The target was a DUF2513 domain-containing protein from Acinetobacter.

Target sequence: MILDRKLQLELLEKMSSTYPNLYDFNKEYKHGTSEYDTAVANLYYLMQHNLVQPCSVEVSSAIGAKGIKSFQFGEPTINQNGIDFLADDGGLSAILGVVTIKIDPEQYRQILITRVQESNLPIEQKHQAVAVLQSLSYENIKHLSTKFVDLGWDNLGSLMHLIQNIPT

Starting minibinder sequence: SNHERKKAIAELEFMKEMRMVKLERIKEKAEKEGTKEGSHIVAIALVLMILAMIDYHDKLAELQ

Co-folded model of the target and the binder:
């Protein structure tokens, strides 16, 4: 497949370095190479997700070309959505900064395992996730239990519901 | 519509895969530190990856 998630992240990061001005990918990608075509396709995909400005990719058609389109770098420019997307570190910074919930570490491990088992994950992925959770050391689970207040309201709400319903 | 549903599914997959790539980079960097703090960050990243996959599949089930 031509889509490359690591390349997409790389393109966004480069464009963020010149925000709000354009970034010149022509210095890095030679027209006519497969690398150029791949980068342009992935940039077009990012544009379709509204992470970069529409002017980022130029699309042209020649009358004699039977509707075949040519894609090339235009004025690659990250937009505010793309900047906000890059600032999101998957929740890590929010977790590191949170006030702790005092939960018994092994009860917390079981809460996470239960959440995995109740989820819509495919069965093979459930087994893999449970194995990962079971492999975490006591010290890691203890640390996690002090940091997992702000994983997003859906996850946090489910966690607090389970904690409140644990028999004493 | 069917078109809107397919677009929503594609957006959901994109966000999940990008989140996974970011977390994998964080995990790899933390593993290379070889410190206790790095070990904690690895554990956090692993759980965040699991939660990202759960979120993806739960939302996918709602669209189907």
């Amino acid at each position: 497949m031509i889509l490359d998630r690591k390349l997409q992240l790389e393109l966004l990061e480069k464009m963020s370095s010149t925000y709000p001005n354009l970034y010149d990918f022509n210095k890095e990608y030679k027209h006519g190479t497969s690398e150029y075509d791949t980068a342009v396709a992935n940039l077009y995909y990012l544009m379709q997700h509204n992470l970069v400005q529409p002017c980022s990719v130029e699309v042209s058609s020649a009358i004699g070309a039977k509707g075949i389109k040519s894609f090339q770098f235009g004025e690659p420019t990250i937009n505010q959505n793309g900047i906000d997307f890059l600032a999101d570190d998957g929740g890590l910074s929010a977790i590191l900064g949170v006030v702790t919930i005092k939960i018994d570490p092994e009860q917390y491990r079981q809460i996470l395992i239960t959440r995995v088992q109740e989820s819509n994950l495919p069965i093979e992925q459930k087994h893999q996730a449970v194995a990962v959770l079971q492999s975490l050391s006591y010290e890691n689970i203890k640390h996690l239990s002090t940091k997992f207040v702000d994983l997003g309201w859906d996850n946090l709400g489910s966690l607090m519901h389970l904690i409140q319903n644990i028999p004493t | 519509s069917n078109h809107e549903r397919k677009k929503a599914i594609a957006e959901l997959e994109f966000m999940k895969e990008m989140r996974m790539v970011k977390l994998e980079r964080i995990k790899e960097k933390a593993e290379k530190e070889g410190t206790k703090e790095g070990s904690h960050i690895v554990a956090i990243a692993l759980v965040l990856m699991i939660l990202a996959m759960i979120d993806y599949h739960d939302k996918l089930a709602e669209l189907q």

All structures were computed, and each edit's effect was inferred from a prediction of the interface rather than measured.

The first variant changed the binder's isoleucine 54 to valine, in its second helix, and was predicted to be beneficial. Ile54 had packed against the target's Arg115, Val116, Ser119 and Leu121, and valine kept all but Arg115. Valine has the same branched, nonpolar character with one carbon fewer, so it may have sat more comfortably on this patch. The variant became the working design.

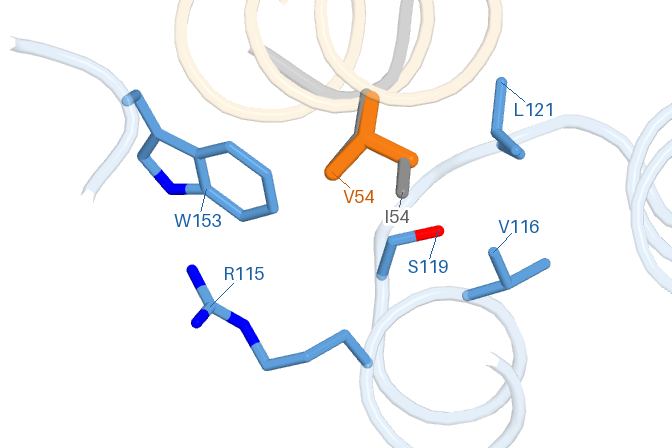
Isoleucine 54 to valine beside target Arg115, Val116, Ser119 and Leu121, with the old side chain gray, the new one orange and target residues blue. In every panel, a dashed line is a polar contact in that particular model; only those that persist from model to model count as bonds in the text.

Changing valine 47 to leucine, also in the second helix, was predicted to be strongly deleterious. Val47 had rested on the target's Leu112 and Leu144, but with leucine no reliable binding arrangement emerged. Both residues are hydrophobic, so the likely problem was shape: leucine is longer and branches farther from the backbone. Valine stayed.

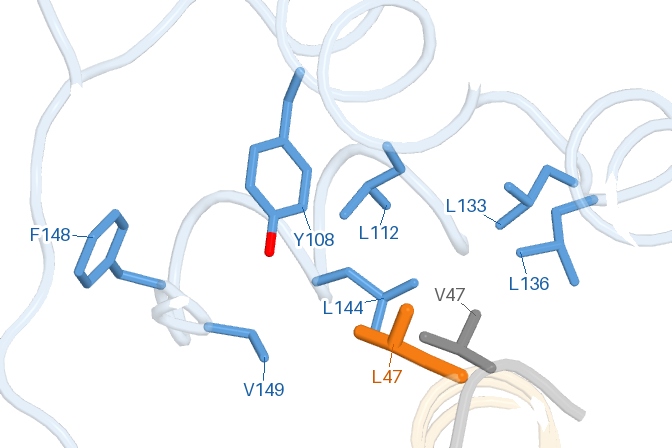
Valine 47 to leucine near target Leu112, Leu133, Leu136 and Leu144.

One helical turn along, isoleucine 50 to leucine was also predicted to be highly deleterious. Ile50 had fitted against the target's Ala129, Val132 and Leu133, whereas the variant could not be placed with confidence. The edit only moves a methyl branch, which suggested that this site was sensitive to geometry. It was dropped.

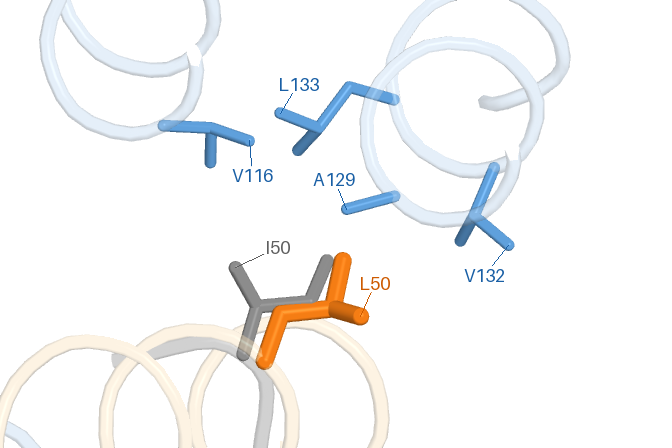
Isoleucine 50 to leucine with target Val116, Ala129, Val132 and Leu133.

Alanine 43 to glutamate, earlier in that helix, came out as deleterious in the prediction. Ala43 had simply lain against target Asn140. Glutamate also reached target Leu136 and hydrogen-bonded to Ser137 and Asn140, but its neighbors were disturbed. Binder Ser39 lost its hydrogen bond to Asn140, His40 exchanged packing on target His143 for Asn140, and Val47 moved from Leu112 to Leu136. The new bonds apparently did not repay that rearrangement, and alanine was kept.

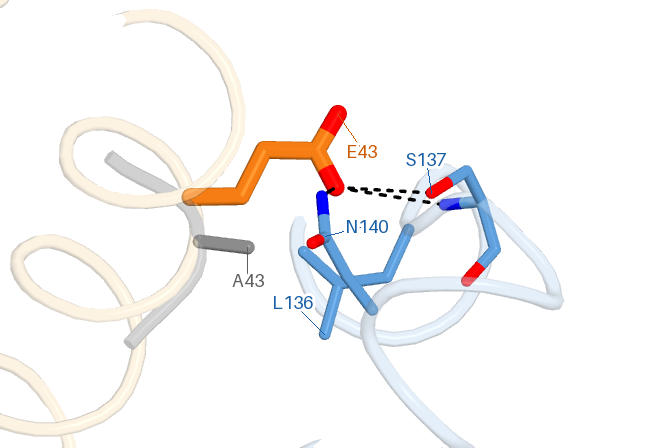
Alanine 43 to glutamate beside target Leu136, Ser137 and Asn140.

For isoleucine 50 to methionine, the predicted effect was severely deleterious. Isoleucine's seat on target Ala129, Val132 and Leu133 gave way to a complex too uncertain to interpret. A long, flexible, unbranched chain seemed a poor substitute for a compact one, and Ile50 remained.

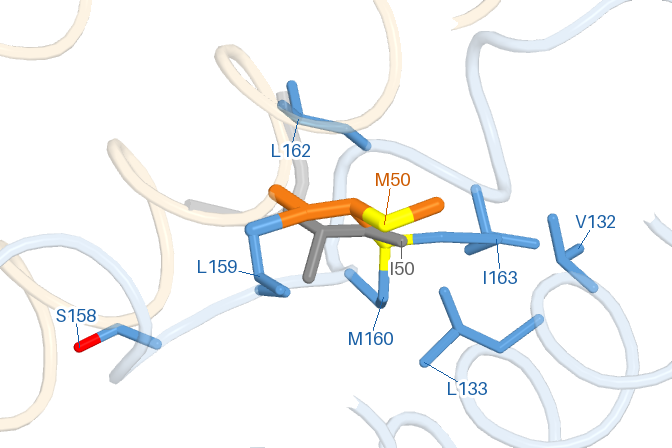
Isoleucine 50 to methionine, shown with target Val132, Leu133, Leu159 and Leu162.

Shortening isoleucine 50 to valine was predicted to be deleterious, though less drastically. Valine still touched target Ala129 but no longer reached Val132 or Leu133. Branching next to the backbone may have preserved the docking, while isoleucine's extra carbon was probably needed to fill the site. The working design was unchanged.

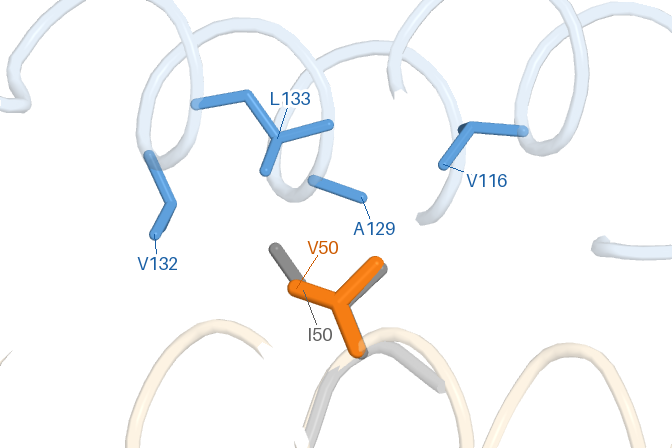
Isoleucine 50 to valine with target Ala129, Val132 and Leu133.

In the binder's first helix, valine 21 to alanine was predicted to be neutral. Val21 had leaned on the target's Arg5 and Lys6, while alanine only grazed Arg5 and Leu9. That packing seemed to contribute little in this design, and the edit was not adopted.

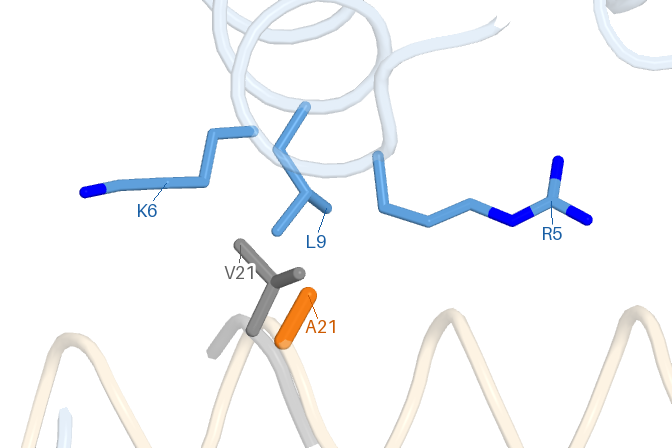
Valine 21 to alanine near target Arg5, Lys6 and Leu9.

Back in the second helix, methionine 53 to isoleucine had a deleterious predicted effect. Met53 had only brushed the target's Leu121 and Gln125, and isoleucine packed more definitely on Leu121, so the contacts did not explain the loss. Isoleucine's lower preference for helices was one possible cause. Methionine stayed.

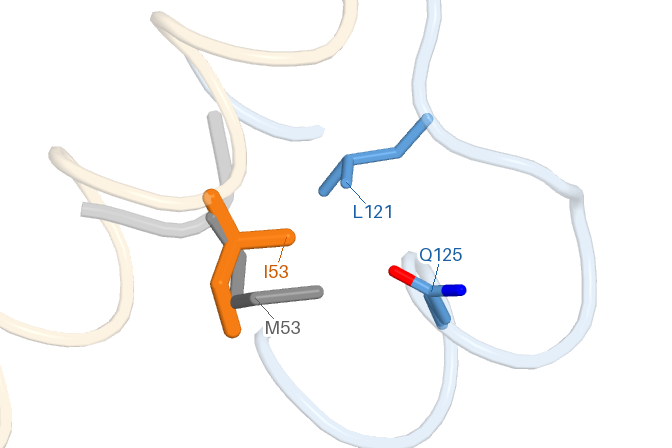
Methionine 53 to isoleucine beside target Leu121 and Gln125.

Glutamate 33 to aspartate, in the first helix, made no appreciable difference to the prediction. Neither side chain engaged the target consistently, and the charge was conserved. The working design kept glutamate.

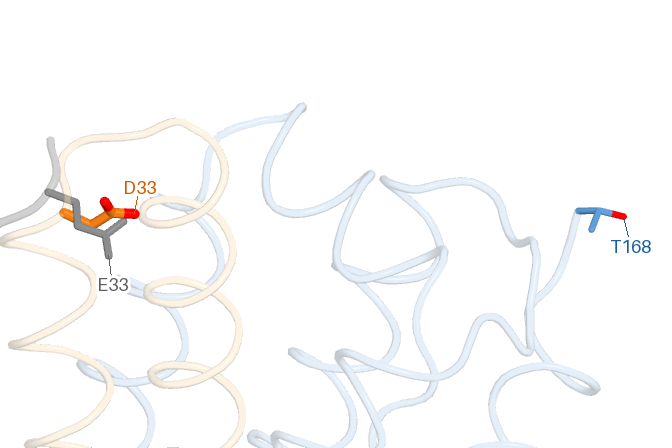
Glutamate 33 to aspartate, shown with target Thr168.

The next variant combined phenylalanine 14 to proline in the first helix with aspartate 58 to serine and alanine 61 to isoleucine in the second, and was predicted to be neutral. Phe14 had packed on target Tyr45, His49 and Leu51, whereas proline met Arg5 and Tyr45. Asp58 had hydrogen-bonded to the side chain and backbone of target Asn120, which serine scarcely reached. Ile61 touched Asn120 as alanine had.

Along the first helix, binder Met15, Met18 and Val21 found new packing, while Met18 left target Leu9, and Glu11 and Lys22 lost hydrogen bonds. Gains may have offset losses, but tolerance of a helix-disrupting proline hinted that this region mattered relatively little. None of these edits was retained.

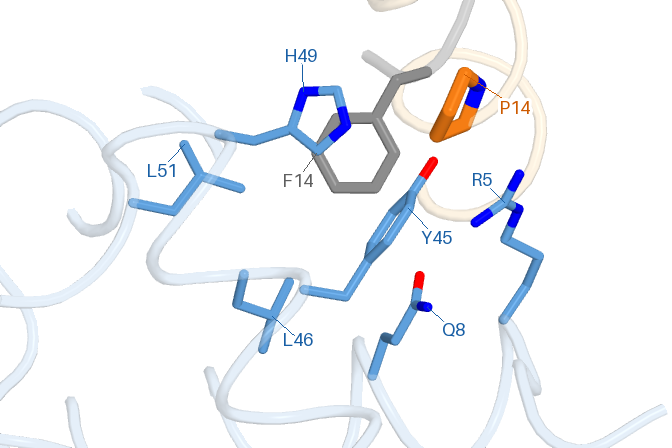
Phenylalanine 14 to proline among target Arg5, Tyr45, His49 and Leu51.

Replacing valine 54 with asparagine was predicted to be deleterious. Valine's packing on target Val116, Ser119 and Leu121 was reduced to glancing contact with Leu121 and Ser158, and the binder shifted on the target. A polar amide is costly to bury without hydrogen-bond partners, so this site appeared to want a side chain that was nonpolar as well as small. Val54 was kept.

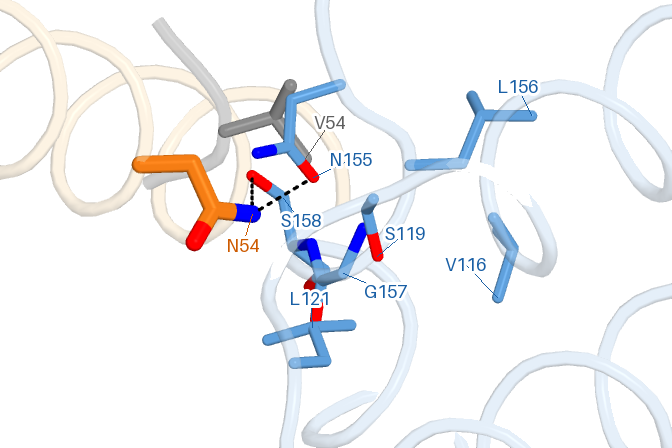
Valine 54 to asparagine with target Val116, Ser119, Leu121 and Ser158.

Changing isoleucine 44 to glutamate, in the second helix, was predicted to be beneficial. In the working design, Ile44 had packed only on target Leu144. Glutamate kept that contact, added Leu92 and His143, hydrogen-bonded to His143 and formed a salt bridge with Lys147. Binder Leu23 and Leu51 also gained packing on target Gly90 and Leu151, respectively, although His40 lost its hydrogen bond to Asn140.

Glutamate probably suited this border between nonpolar and polar surface, since its carbon stem could cover a leucine while its charged tip reached complementary partners. This became the working design.

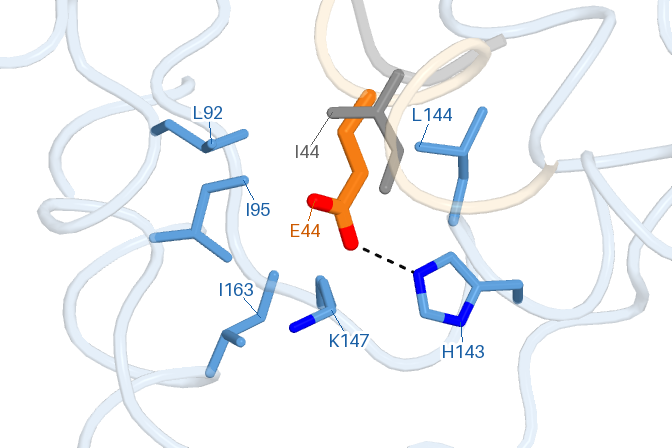
Isoleucine 44 to glutamate among target Leu92, His143, Leu144 and Lys147.

Serine 39 to asparagine, early in the second helix, was neutral by prediction. Serine's hydrogen bond to target Asn140 was replaced by only a faint contact, suggesting that the bond was dispensable on its own. Serine nevertheless stayed.

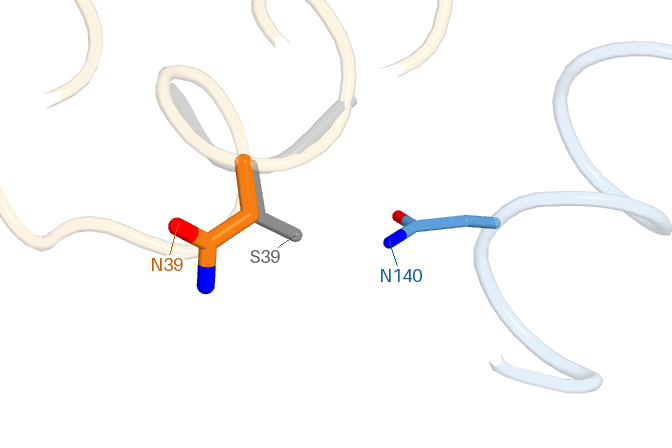
Serine 39 to asparagine beside target Asn140.

Together, glutamate 17 to leucine, glutamate 44 to glycine and valine 47 to alanine were predicted to be strongly deleterious. In the first helix, Glu17 had touched target Arg5. In the second, Glu44 had engaged Leu92, His143, Leu144 and Lys147, and Val47 had packed on Leu112. The variant gave no dependable docking. Stripping back two neighboring interface side chains, with a helix-loosening glycine, was a plausible cause, but the edits could not be separated. All were discarded.

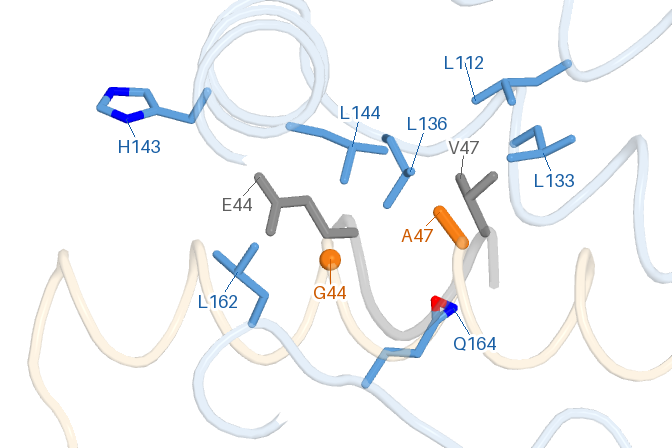
Glutamate 44 to glycine and valine 47 to alanine, with target Leu112, His143 and Leu144.

A neutral effect was predicted for lysine 36 to alanine, near the start of the second helix. Neither residue had a lasting contact with the target. Binder His40 regained its hydrogen bond to target Asn140 without evident benefit, and the edit was left out.

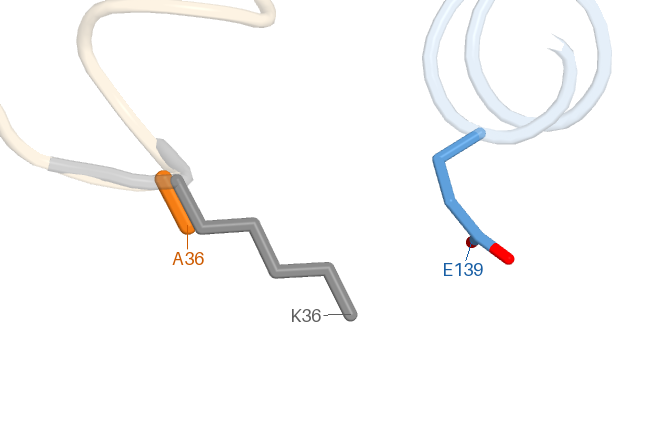
Lysine 36 to alanine, shown with target Glu139.

Alanine 43 to phenylalanine was predicted to be deleterious. The ring added target Leu136 to alanine's contact with Asn140, and binder Glu17 gained a salt bridge to target Arg5. However, binder Ser39 lost its bond to Asn140, and Arg19 and Leu23 came away from target Gly90. With both an acidic and an aromatic replacement faring worse, size was the likelier problem: the helix seemed to need a close approach here. Ala43 remained.

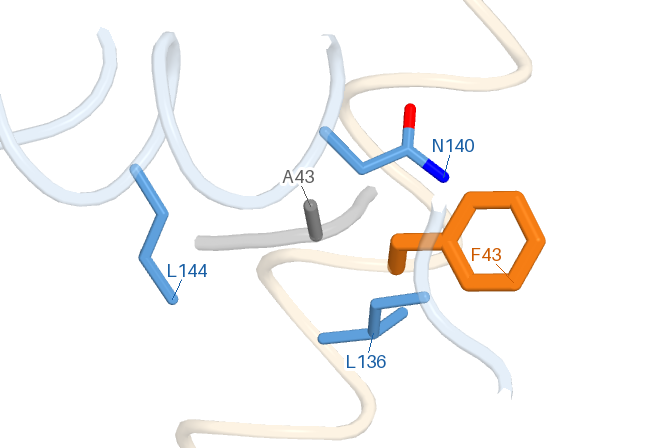
Alanine 43 to phenylalanine beside target Leu136, Asn140 and Leu144.

Combining leucine 23 to serine in the first helix with isoleucine 50 to tryptophan and aspartate 58 to histidine in the second was predicted to be highly deleterious. The binder moved, and Trp50 lay on target Leu144, Phe148 and Leu159 instead of Ala129, Val132 and Leu133. Ser23 lacked leucine's contact with target Gly90, and His58 kept none of aspartate's interactions, including the Arg115 salt bridge and Asn120 hydrogen bonds. Binder Arg19, Ser39 and His40 also lost contacts. The earlier sensitivity of position 50 made tryptophan a suspect, though this variant did not isolate it. The set was rejected.

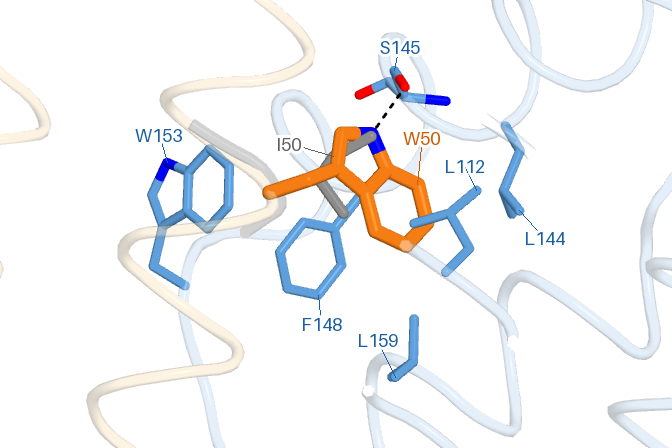
Isoleucine 50 to tryptophan, with the old binder laid onto the new pose, near target Leu144, Phe148 and Leu159.

Valine 21 to alanine was tried again, now alongside Glu44, and was predicted to be beneficial. Valine had touched target Lys6, whereas alanine packed on Arg5, and binder Glu17 gained a salt bridge to that arginine. The smaller side chain may have let the first helix settle differently. Since the same edit had been neutral earlier, its value appeared to depend on context. It joined the working design.

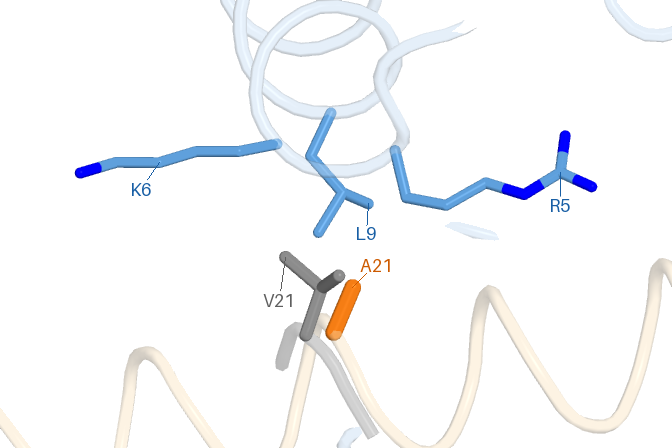
Valine 21 to alanine near target Arg5, Lys6 and Leu9.

Lysine 6 to glutamate, phenylalanine 14 to arginine and arginine 19 to lysine, all in the first helix, were jointly predicted to be beneficial. Binder position 6 had no stable target contact before or after. Arg14 gave up phenylalanine's packing on target Tyr45, His49 and Leu51, and Lys19 lost arginine's hydrogen bond to the Gly90 backbone. As the binder repositioned, its Glu17 lost the Arg5 salt bridge and Met18 left Arg5 and Phe85, while His40 regained its bond to target Asn140.

These changes, mostly losses, did not readily explain the gain, and no single edit could be credited. Releasing the first helix may have allowed the second to seat better. All three edits were carried forward.

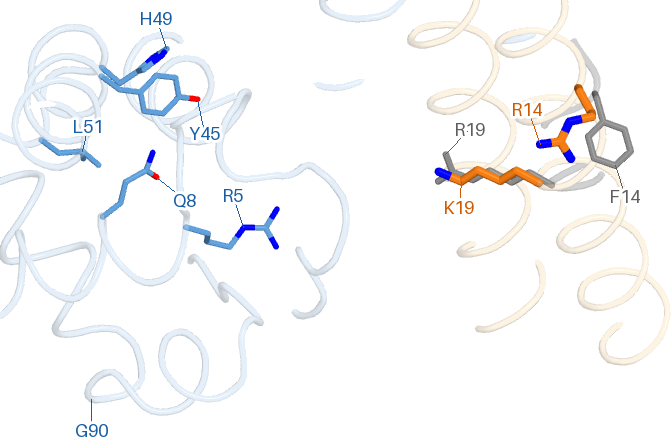
Phenylalanine 14 to arginine and arginine 19 to lysine, with target Tyr45, His49, Leu51 and Gly90.

That variant was the best overall, with a confidently modelled interface predicted to be far better than the starting one. It carried Glu6, Arg14, Lys19, Ala21, Glu44 and Val54.

Final sequence: SNHEREKAIAELERMKEMKMAKLERIKEKAEKEGTKEGSHIVAEALVLMILAMVDYHDKLAELQ

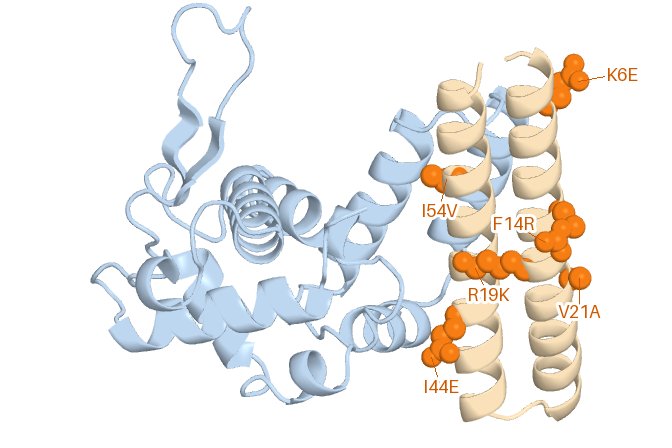
The final complex, with the target pale blue, the binder pale orange and side chains that differ from the start as orange spheres.

The predictions favored an interface carried by the binder's second helix, with the first helix's contacts dispensable. At its center they favored closely fitted, branched nonpolar side chains: Val47 against target Leu112 and Leu144, Ile50 against Ala129, Val132 and Leu133, and Val54 against Val116, Ser119 and Leu121. Binder Leu46 and Leu51 flanked these on target Val132 and Leu151, though neither was varied.

Toward one end, the predictions favored a small Ala43 against target Asn140 and an acidic Glu44 by His143 and Lys147, with binder Ser39 and His40 adding hydrogen bonds to Asn140. At the other end, binder His57, Asp58 and Ala61 met the target loop around Asn120, and Asp58 paired with Arg115, although the bonds from Ser39 and Asp58 were not shown to be essential. The changes to avoid were bulk at binder position 43, leucine at 47, any tested departure from isoleucine at 50, isoleucine at 53 and a polar side chain at 54. Matching the target's shape and local chemistry appeared to matter more than accumulating contacts.